Improving a nanobody against a carboxypeptidase regulatory-like domain-containing protein

The target is a carboxypeptidase regulatory-like domain-containing protein from Pseudomonadota, possibly just one domain of it. The site consists mostly of strands, including one near the amino terminus, and mixes hydrophobic side chains with polar and charged ones.

Target sequence: MPQIILMQPGQPVADFGVIGTKITVAGAMVDAADHQSDSGQIVEIRHNGATAQVGGDGAYLAIIEIPPAQYSDAVYGGEGEPDTPAQRLPLDPNTLVITLWPTA

Starting nanobody: ELQLVESGGGLVQAGGSLTVSCAASGDTSRILFMGWSRQAPGKERELVAEITSNGSIIYADTVKGRFTISRDNAKNTLYLQMNSLKPEDTAMYYCAAVLRSDSPVLPAHWGQGTQVTVSG

Co-folded model of the target and the binder:
Amino acid sequence: MPQIILMQPGQPVADFGVIGTKITVAGAMVDAADHQSDSGQIVEIRHNGATAQVGGDGAYLAIIEIPPAQYSDAVYGGEGEPDTPAQRLPLDPNTLVITLWPTA
Amino acid sequence: ELQLVESGGGLVQAGGSLTVSCAASGDTSRILFMGWSRQAPGKERELVAEITSNGSIIYADTVKGRFTISRDNAKNTLYLQMNSLKPEDTAMYYCAAVLRSDSPVLPAHWGQGTQVTVSG
């Protein structure tokens, strides 16, 4: 499970869900894996007018902190295996931090 | 337990500058991140600036280029330097911090705020 932070505990927050690396906040869906890079990334979900969207200038609903990408070691076979170059590992959802802002 | 005390607010003329501070005491060794938010009368609390857990800095678009957030870890003090102040910056300014723990859900801790009033 990602680390959840409540900016104001006890206040209502947007409906959110996490399935793997896919995060839904008030109907806006973000795949954190698509946003991961070789440096840390932050994705903001805001209420822009009537809709939740990534980015914009509306009130914050959520901030998603995504760690830098991790890579496997390159593999060179002494056992008849072909060279395997270093590959980007899948994003582990447990490394995500999701901060929820109050809706009211 | 963590205590956050804001200071440095006051009345300032439009175009002026002001620095607000947030002194943290208590469980300061566990602070994960700190930030500033503000609330004007009749409006919702909004982010002003924060230093995230990975060290990145976020500014609200309305304050970029005018405000600077910084932290002195030795003193456990968060600062917000506010330049080129405008009447719309008038608000109660709140410090927030989050403590690291094993819990999957962490609350933010807030100070009582310091009032900044910008007269035109």

All structures and outcomes here are computed predictions, with no experiments behind them. Numbering is sequential along each chain, not by an antibody scheme.

In the starting model, the binder's CDR3 loop pairs backbone to backbone with target Ile4 and Leu6. CDR1 meets target Ile5, while CDR2 reaches target Ile42 and Glu65. Each round compares one binder substitution with the incumbent, the best design so far, and only improvements are carried forward.

Round 1 changes valine 105 to isoleucine, and predicted affinity about matches the incumbent's. Either side chain at this CDR3 position rests against target Ile4 and Leu6. Both are branched and hydrophobic, and the extra carbon finds no new partner, so valine stays.

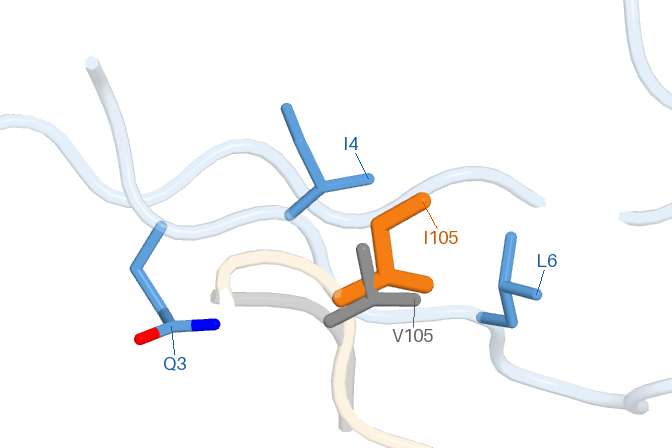
Valine 105 to isoleucine, with the old side chain gray, the new one orange, and target Gln3, Ile4 and Leu6 blue. The close-ups each come from a single predicted structure, whose polar contacts are dashed; the description keeps to bonds found in a majority of the models.

In round 2, alanine 108 to valine is strongly detrimental to modelled binding. The CDR3 alanine lies against target Met7 and shares a backbone hydrogen bond with target Leu6, whereas the variant cannot be placed reliably. A branched side chain may be hard to fit in this version of the interface.

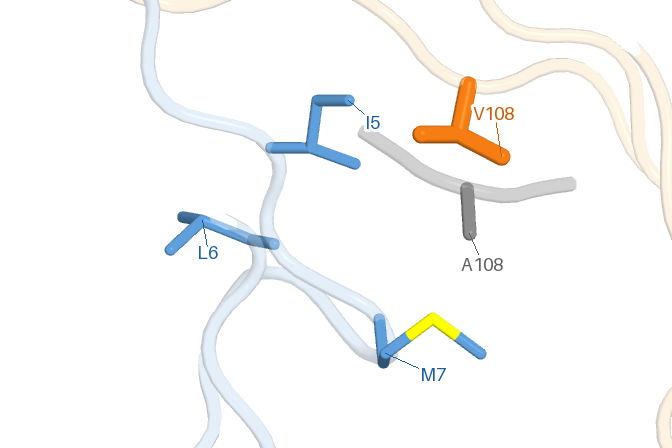
Alanine 108 to valine, beside target Ile5, Leu6 and Met7.

Applied in round 3, serine 53 to lysine is predicted to be neutral for binding. The CDR2 serine hydrogen-bonds to target Glu65, while lysine only grazes that residue and target Val97. Attraction between opposite charges may make up for the lost bond. Serine stays.

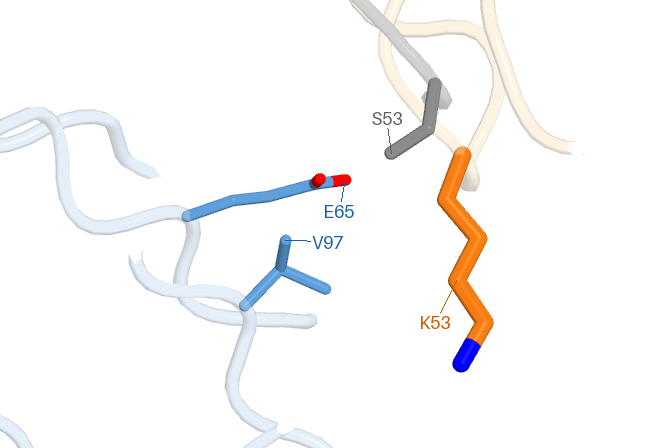
Serine 53 to lysine, with target Glu65 and Val97.

Compared with the incumbent, the round 4 binder carrying valine 98 to tyrosine shows a large loss of predicted affinity. This CDR3 valine sits against target Ile5, and with tyrosine no dependable complex emerges. The ring is probably too bulky for the space.

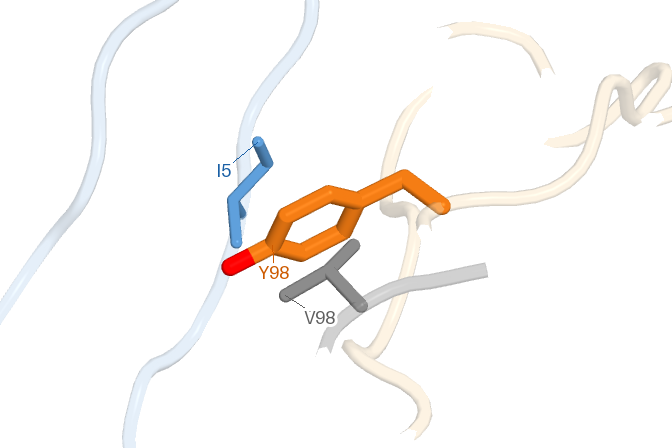
Valine 98 to tyrosine, next to target Ile5.

Round 5 changes phenylalanine 33 to asparagine, and expected affinity falls sharply. The CDR1 phenylalanine also leans on target Ile5, and the variant's position on the target is uncertain. A small polar amide is presumably a poor replacement for a ring covering a hydrophobic side chain.

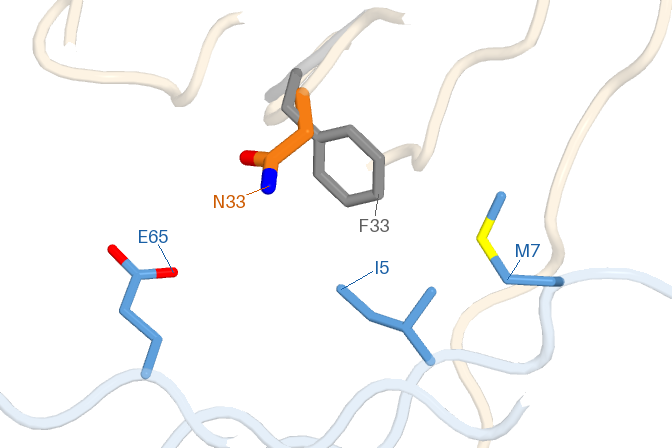
Phenylalanine 33 to asparagine, laid onto the earlier design's pose, with target Ile5, Met7 and Glu65.

As far as predicted binding goes, asparagine 54 to proline in round 6 is detrimental. The CDR2 asparagine touches target Glu65 and hydrogen-bonds to it through the binder backbone. Proline lacks a backbone amide hydrogen and restricts loop shape. Either could matter, though the variant yields no trustworthy arrangement to inspect.

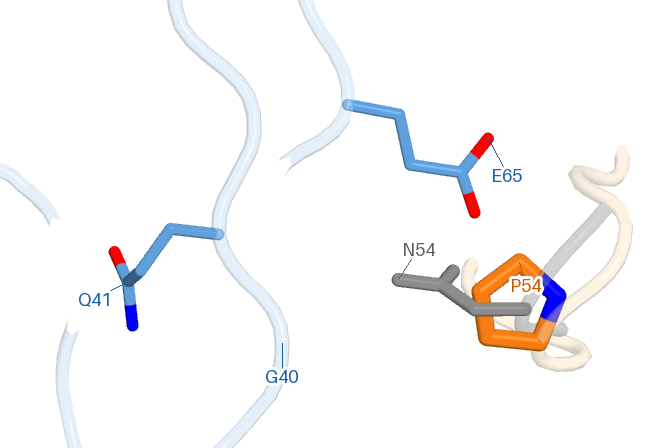
Asparagine 54 to proline, overlaid on the earlier design's pose, with target Gly40, Gln41 and Glu65.

In round 7, valine 98 to methionine is predicted to harm binding, though less than tyrosine does. Valine's contact with target Ile5 again gives way to an uncertain placement. Since methionine is hydrophobic too, the two results suggest that this position needs compactness as well.

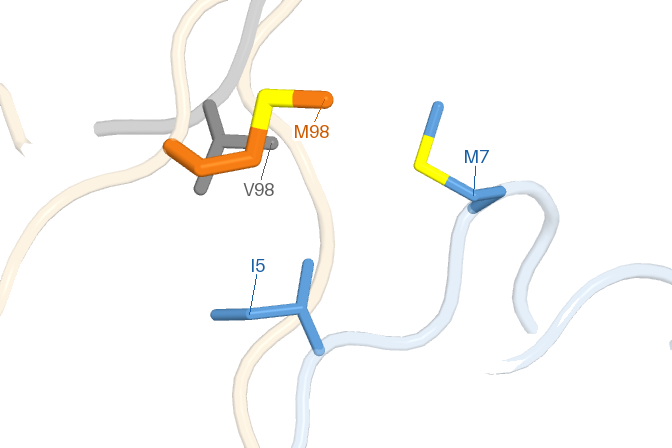
Valine 98 to methionine, with target Ile5 and Met7.

Against the incumbent, the round 8 binder with threonine 52 to phenylalanine shows a gain in predicted affinity. The CDR2 threonine hardly reaches target Ile42 and Glu65, but phenylalanine settles onto target Ile42 and Ile63, plausibly covering a hydrophobic patch. Elsewhere, binder Asn54 gains a hydrogen bond to the backbone of target Gln41, binder Ser56 meets target Ile42, and binder Asp61 forms a salt bridge with target Arg46. This variant becomes the incumbent.

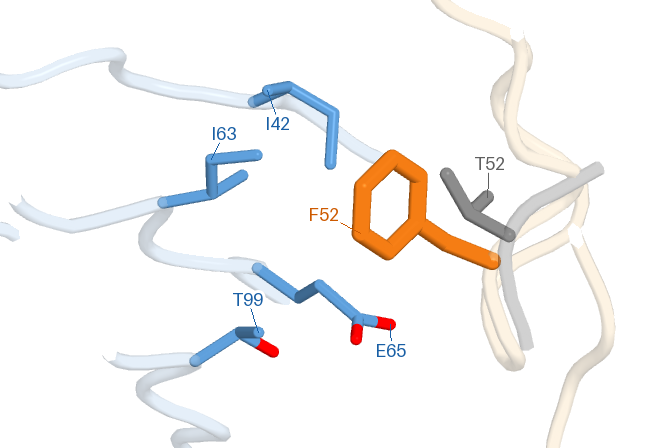
Threonine 52 to phenylalanine, among target Ile42, Ile63, Glu65 and Thr99.

Round 9 changes leucine 32 to arginine, and computed affinity increases. The CDR1 leucine only brushes target Ile5, and arginine is similarly loose against target Ile5 and Val97. The backbone of binder Ser101 gains a hydrogen bond to target Gln3, and binder Leu106 meets target Ile5. However, binder Ser53 loses its bond to target Glu65, the contacts just gained by binder Asn54 and Ser56 disappear, and binder Asp61 nears the like-charged target Asp57. These mixed changes do not clearly explain the gain. Arg32 joins Phe52 in the incumbent.

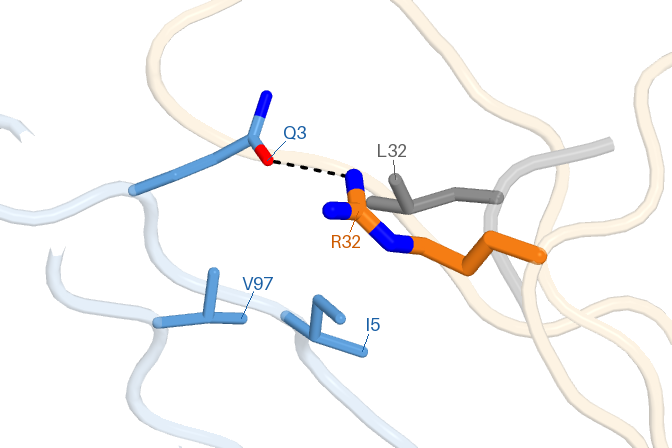
Leucine 32 to arginine, with target Gln3, Ile5 and Val97.

For modelled binding, glutamate 50 to tryptophan in round 10 is detrimental. The CDR2 glutamate skims target Ile63 and Trp101, whereas tryptophan presses against target Met7 and Trp101. Binder Ile58 also trades target Tyr60 for target Glu44, so the added contact may come at the cost of shifting CDR2.

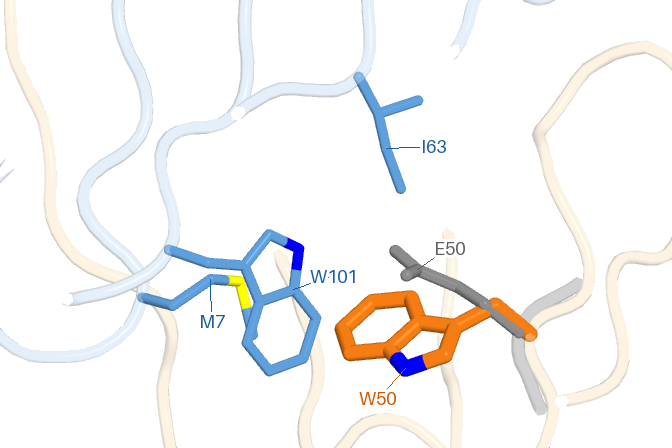
Glutamate 50 to tryptophan, near target Met7, Ile63 and Trp101.

Applied in round 11, arginine 32 to tyrosine is predicted to leave binding about the same. In place of arginine's light contacts, tyrosine lies against target Ile5, Glu65 and Val97 and hydrogen-bonds to the glutamate. Binder Asp61 also no longer sits close to target Asp57. The contacts look better and do not explain the tie. Arginine stays.

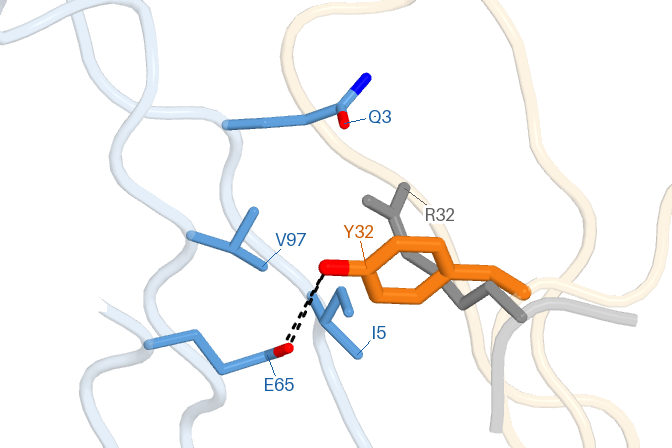
Arginine 32 to tyrosine, with target Gln3, Ile5, Glu65 and Val97.

Relative to the incumbent, valine 98 to tyrosine in round 12 brings a large loss of expected affinity. Valine still contacts target Ile5, and the tyrosine variant again lacks a credible placement. The apparent size limit persists with Phe52 and Arg32 in the binder.

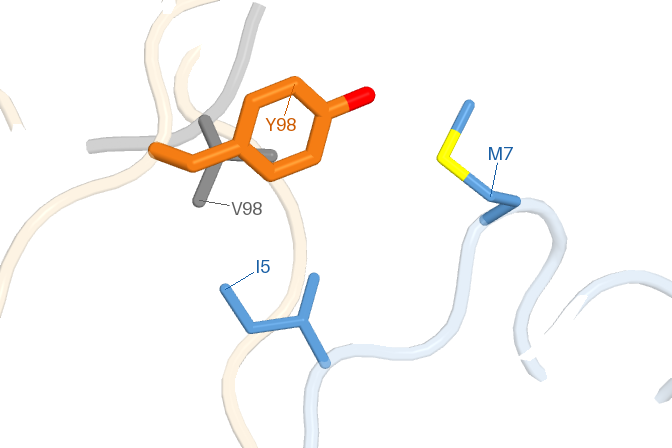
Valine 98 to tyrosine, beside target Ile5 and Met7.

Round 13 changes proline 104 to glutamine, and predicted affinity is essentially unchanged. Both residues at this CDR3 position share a backbone hydrogen bond with target Ile4, and glutamine adds a bond to the backbone of target Pro2. The main chain seems to matter more than the side chain here. Proline is retained.

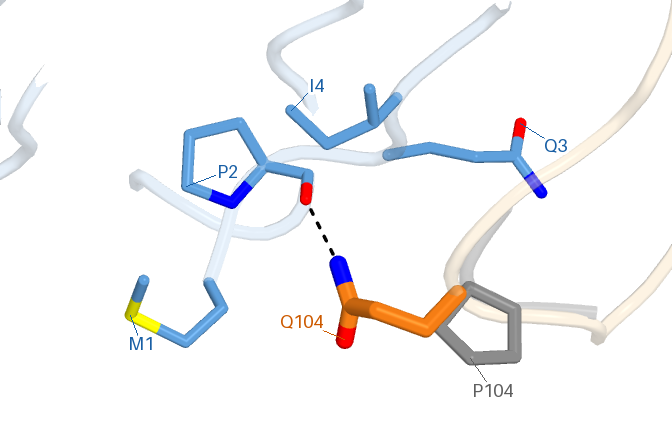
Proline 104 to glutamine, alongside target Met1, Pro2, Gln3 and Ile4.

In terms of computed binding, glutamate 50 to isoleucine in round 14 is detrimental. Both residues make only marginal contact with target Ile63 and Trp101. Binder Phe52 loses target Ile63, binder Trp110 loses target Gln8, and binder Ile58 again picks up target Glu44. Both hydrophobic replacements may disturb the way neighbouring residues sit, and glutamate stays.

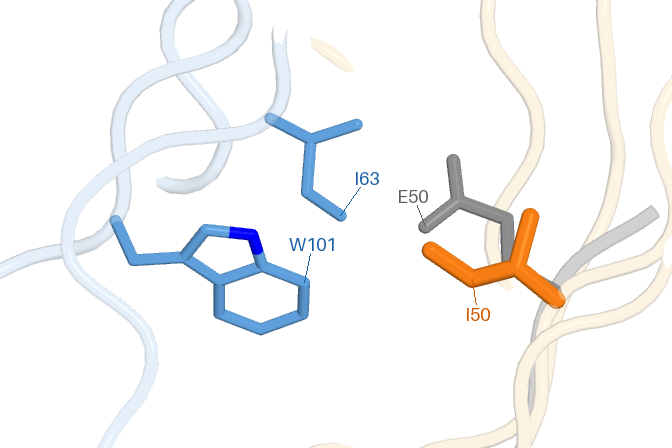
Glutamate 50 to isoleucine, with target Ile63 and Trp101.

Applied in round 15, alanine 108 to valine is predicted to be strongly beneficial for binding. Valine keeps the contact with target Met7 but gives up the backbone bond to target Leu6. Binder Val105 and Leu106 also let go of that leucine, and binder Glu44 leaves target Ala104. In exchange, binder Phe33 meets target Glu65, binder Glu50 rests on target Trp101, and binder Asn54 hydrogen-bonds to the backbone of target Gly40. Val108 enters the incumbent.

The same substitution fares far worse in round 2, where the binder lacks Phe52 and Arg32. One or both may let it settle into a shifted position that accommodates valine. A substitution's value can therefore depend on the rest of the sequence.

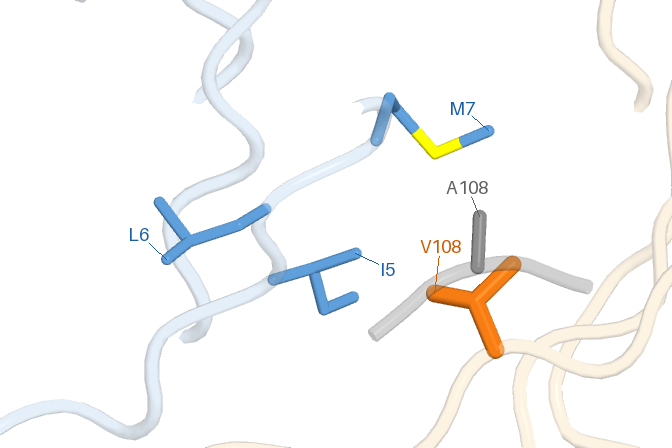
Alanine 108 to valine, with target Ile5, Leu6 and Met7.

Compared with the incumbent, the round 16 binder carrying serine 53 to aspartate shows a loss of predicted affinity. Serine now only grazes target Glu65, and aspartate holds no stable contact with the target. Repulsion from that glutamate is a likely cause, consistent with lysine being tolerated earlier. Serine stays.

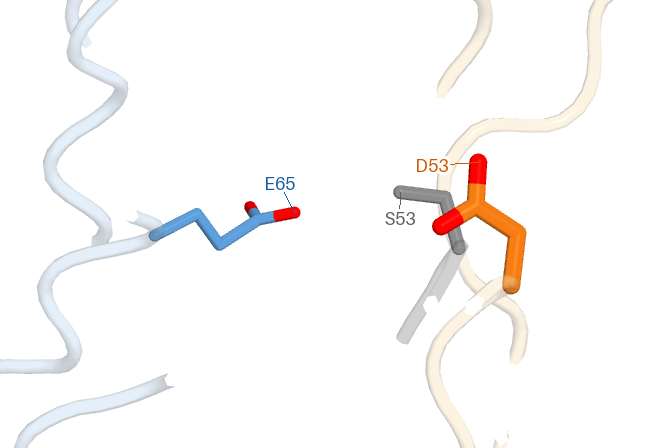
Serine 53 to aspartate, near target Glu65.

The best design overall comes from round 15 and combines leucine 32 to arginine, threonine 52 to phenylalanine and alanine 108 to valine. It is predicted to bind far better than the start, with a confidently modelled interface.

Final sequence: ELQLVESGGGLVQAGGSLTVSCAASGDTSRIRFMGWSRQAPGKERELVAEIFSNGSIIYADTVKGRFTISRDNAKNTLYLQMNSLKPEDTAMYYCAAVLRSDSPVLPVHWGQGTQVTVSG

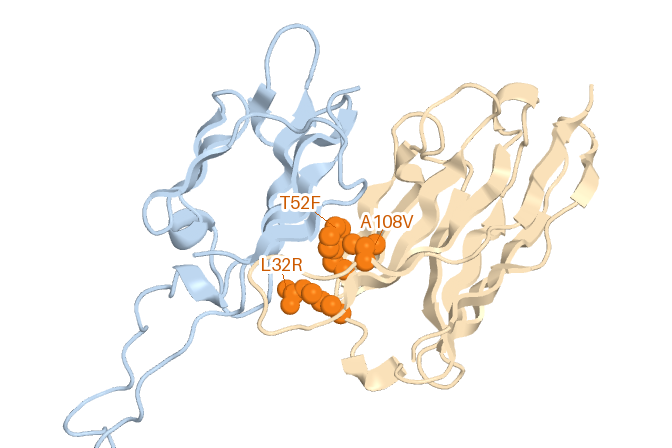
The final complex, with the target pale blue, the binder pale orange, and side chains that differ from the start as orange spheres.

The predictions favor a binder whose CDR3 backbone bonds to target Gln3 and Ile4, with an aromatic Phe33 and a compact, hydrophobic Val98 around target Ile5. In CDR2 they favor phenylalanine at 52 over target Ile42 and Ile63. In the final model, binder Leu47 and Ile58 cover target Tyr60 and Trp101, and binder Asp61 pairs with target Arg46, though these positions go untested.

At binder position 32, arginine, which ends up in a salt bridge with target Glu65, is preferred to leucine, and tyrosine does about as well where tried. Valine at binder 108, against target Met7, is favored in the design that already holds Phe52 and Arg32, but not in the starting one. On the binder, the predictions argue against larger side chains at 98, a small polar residue at 33, proline at 54, negative charge at 53, and hydrophobic replacements for Glu50.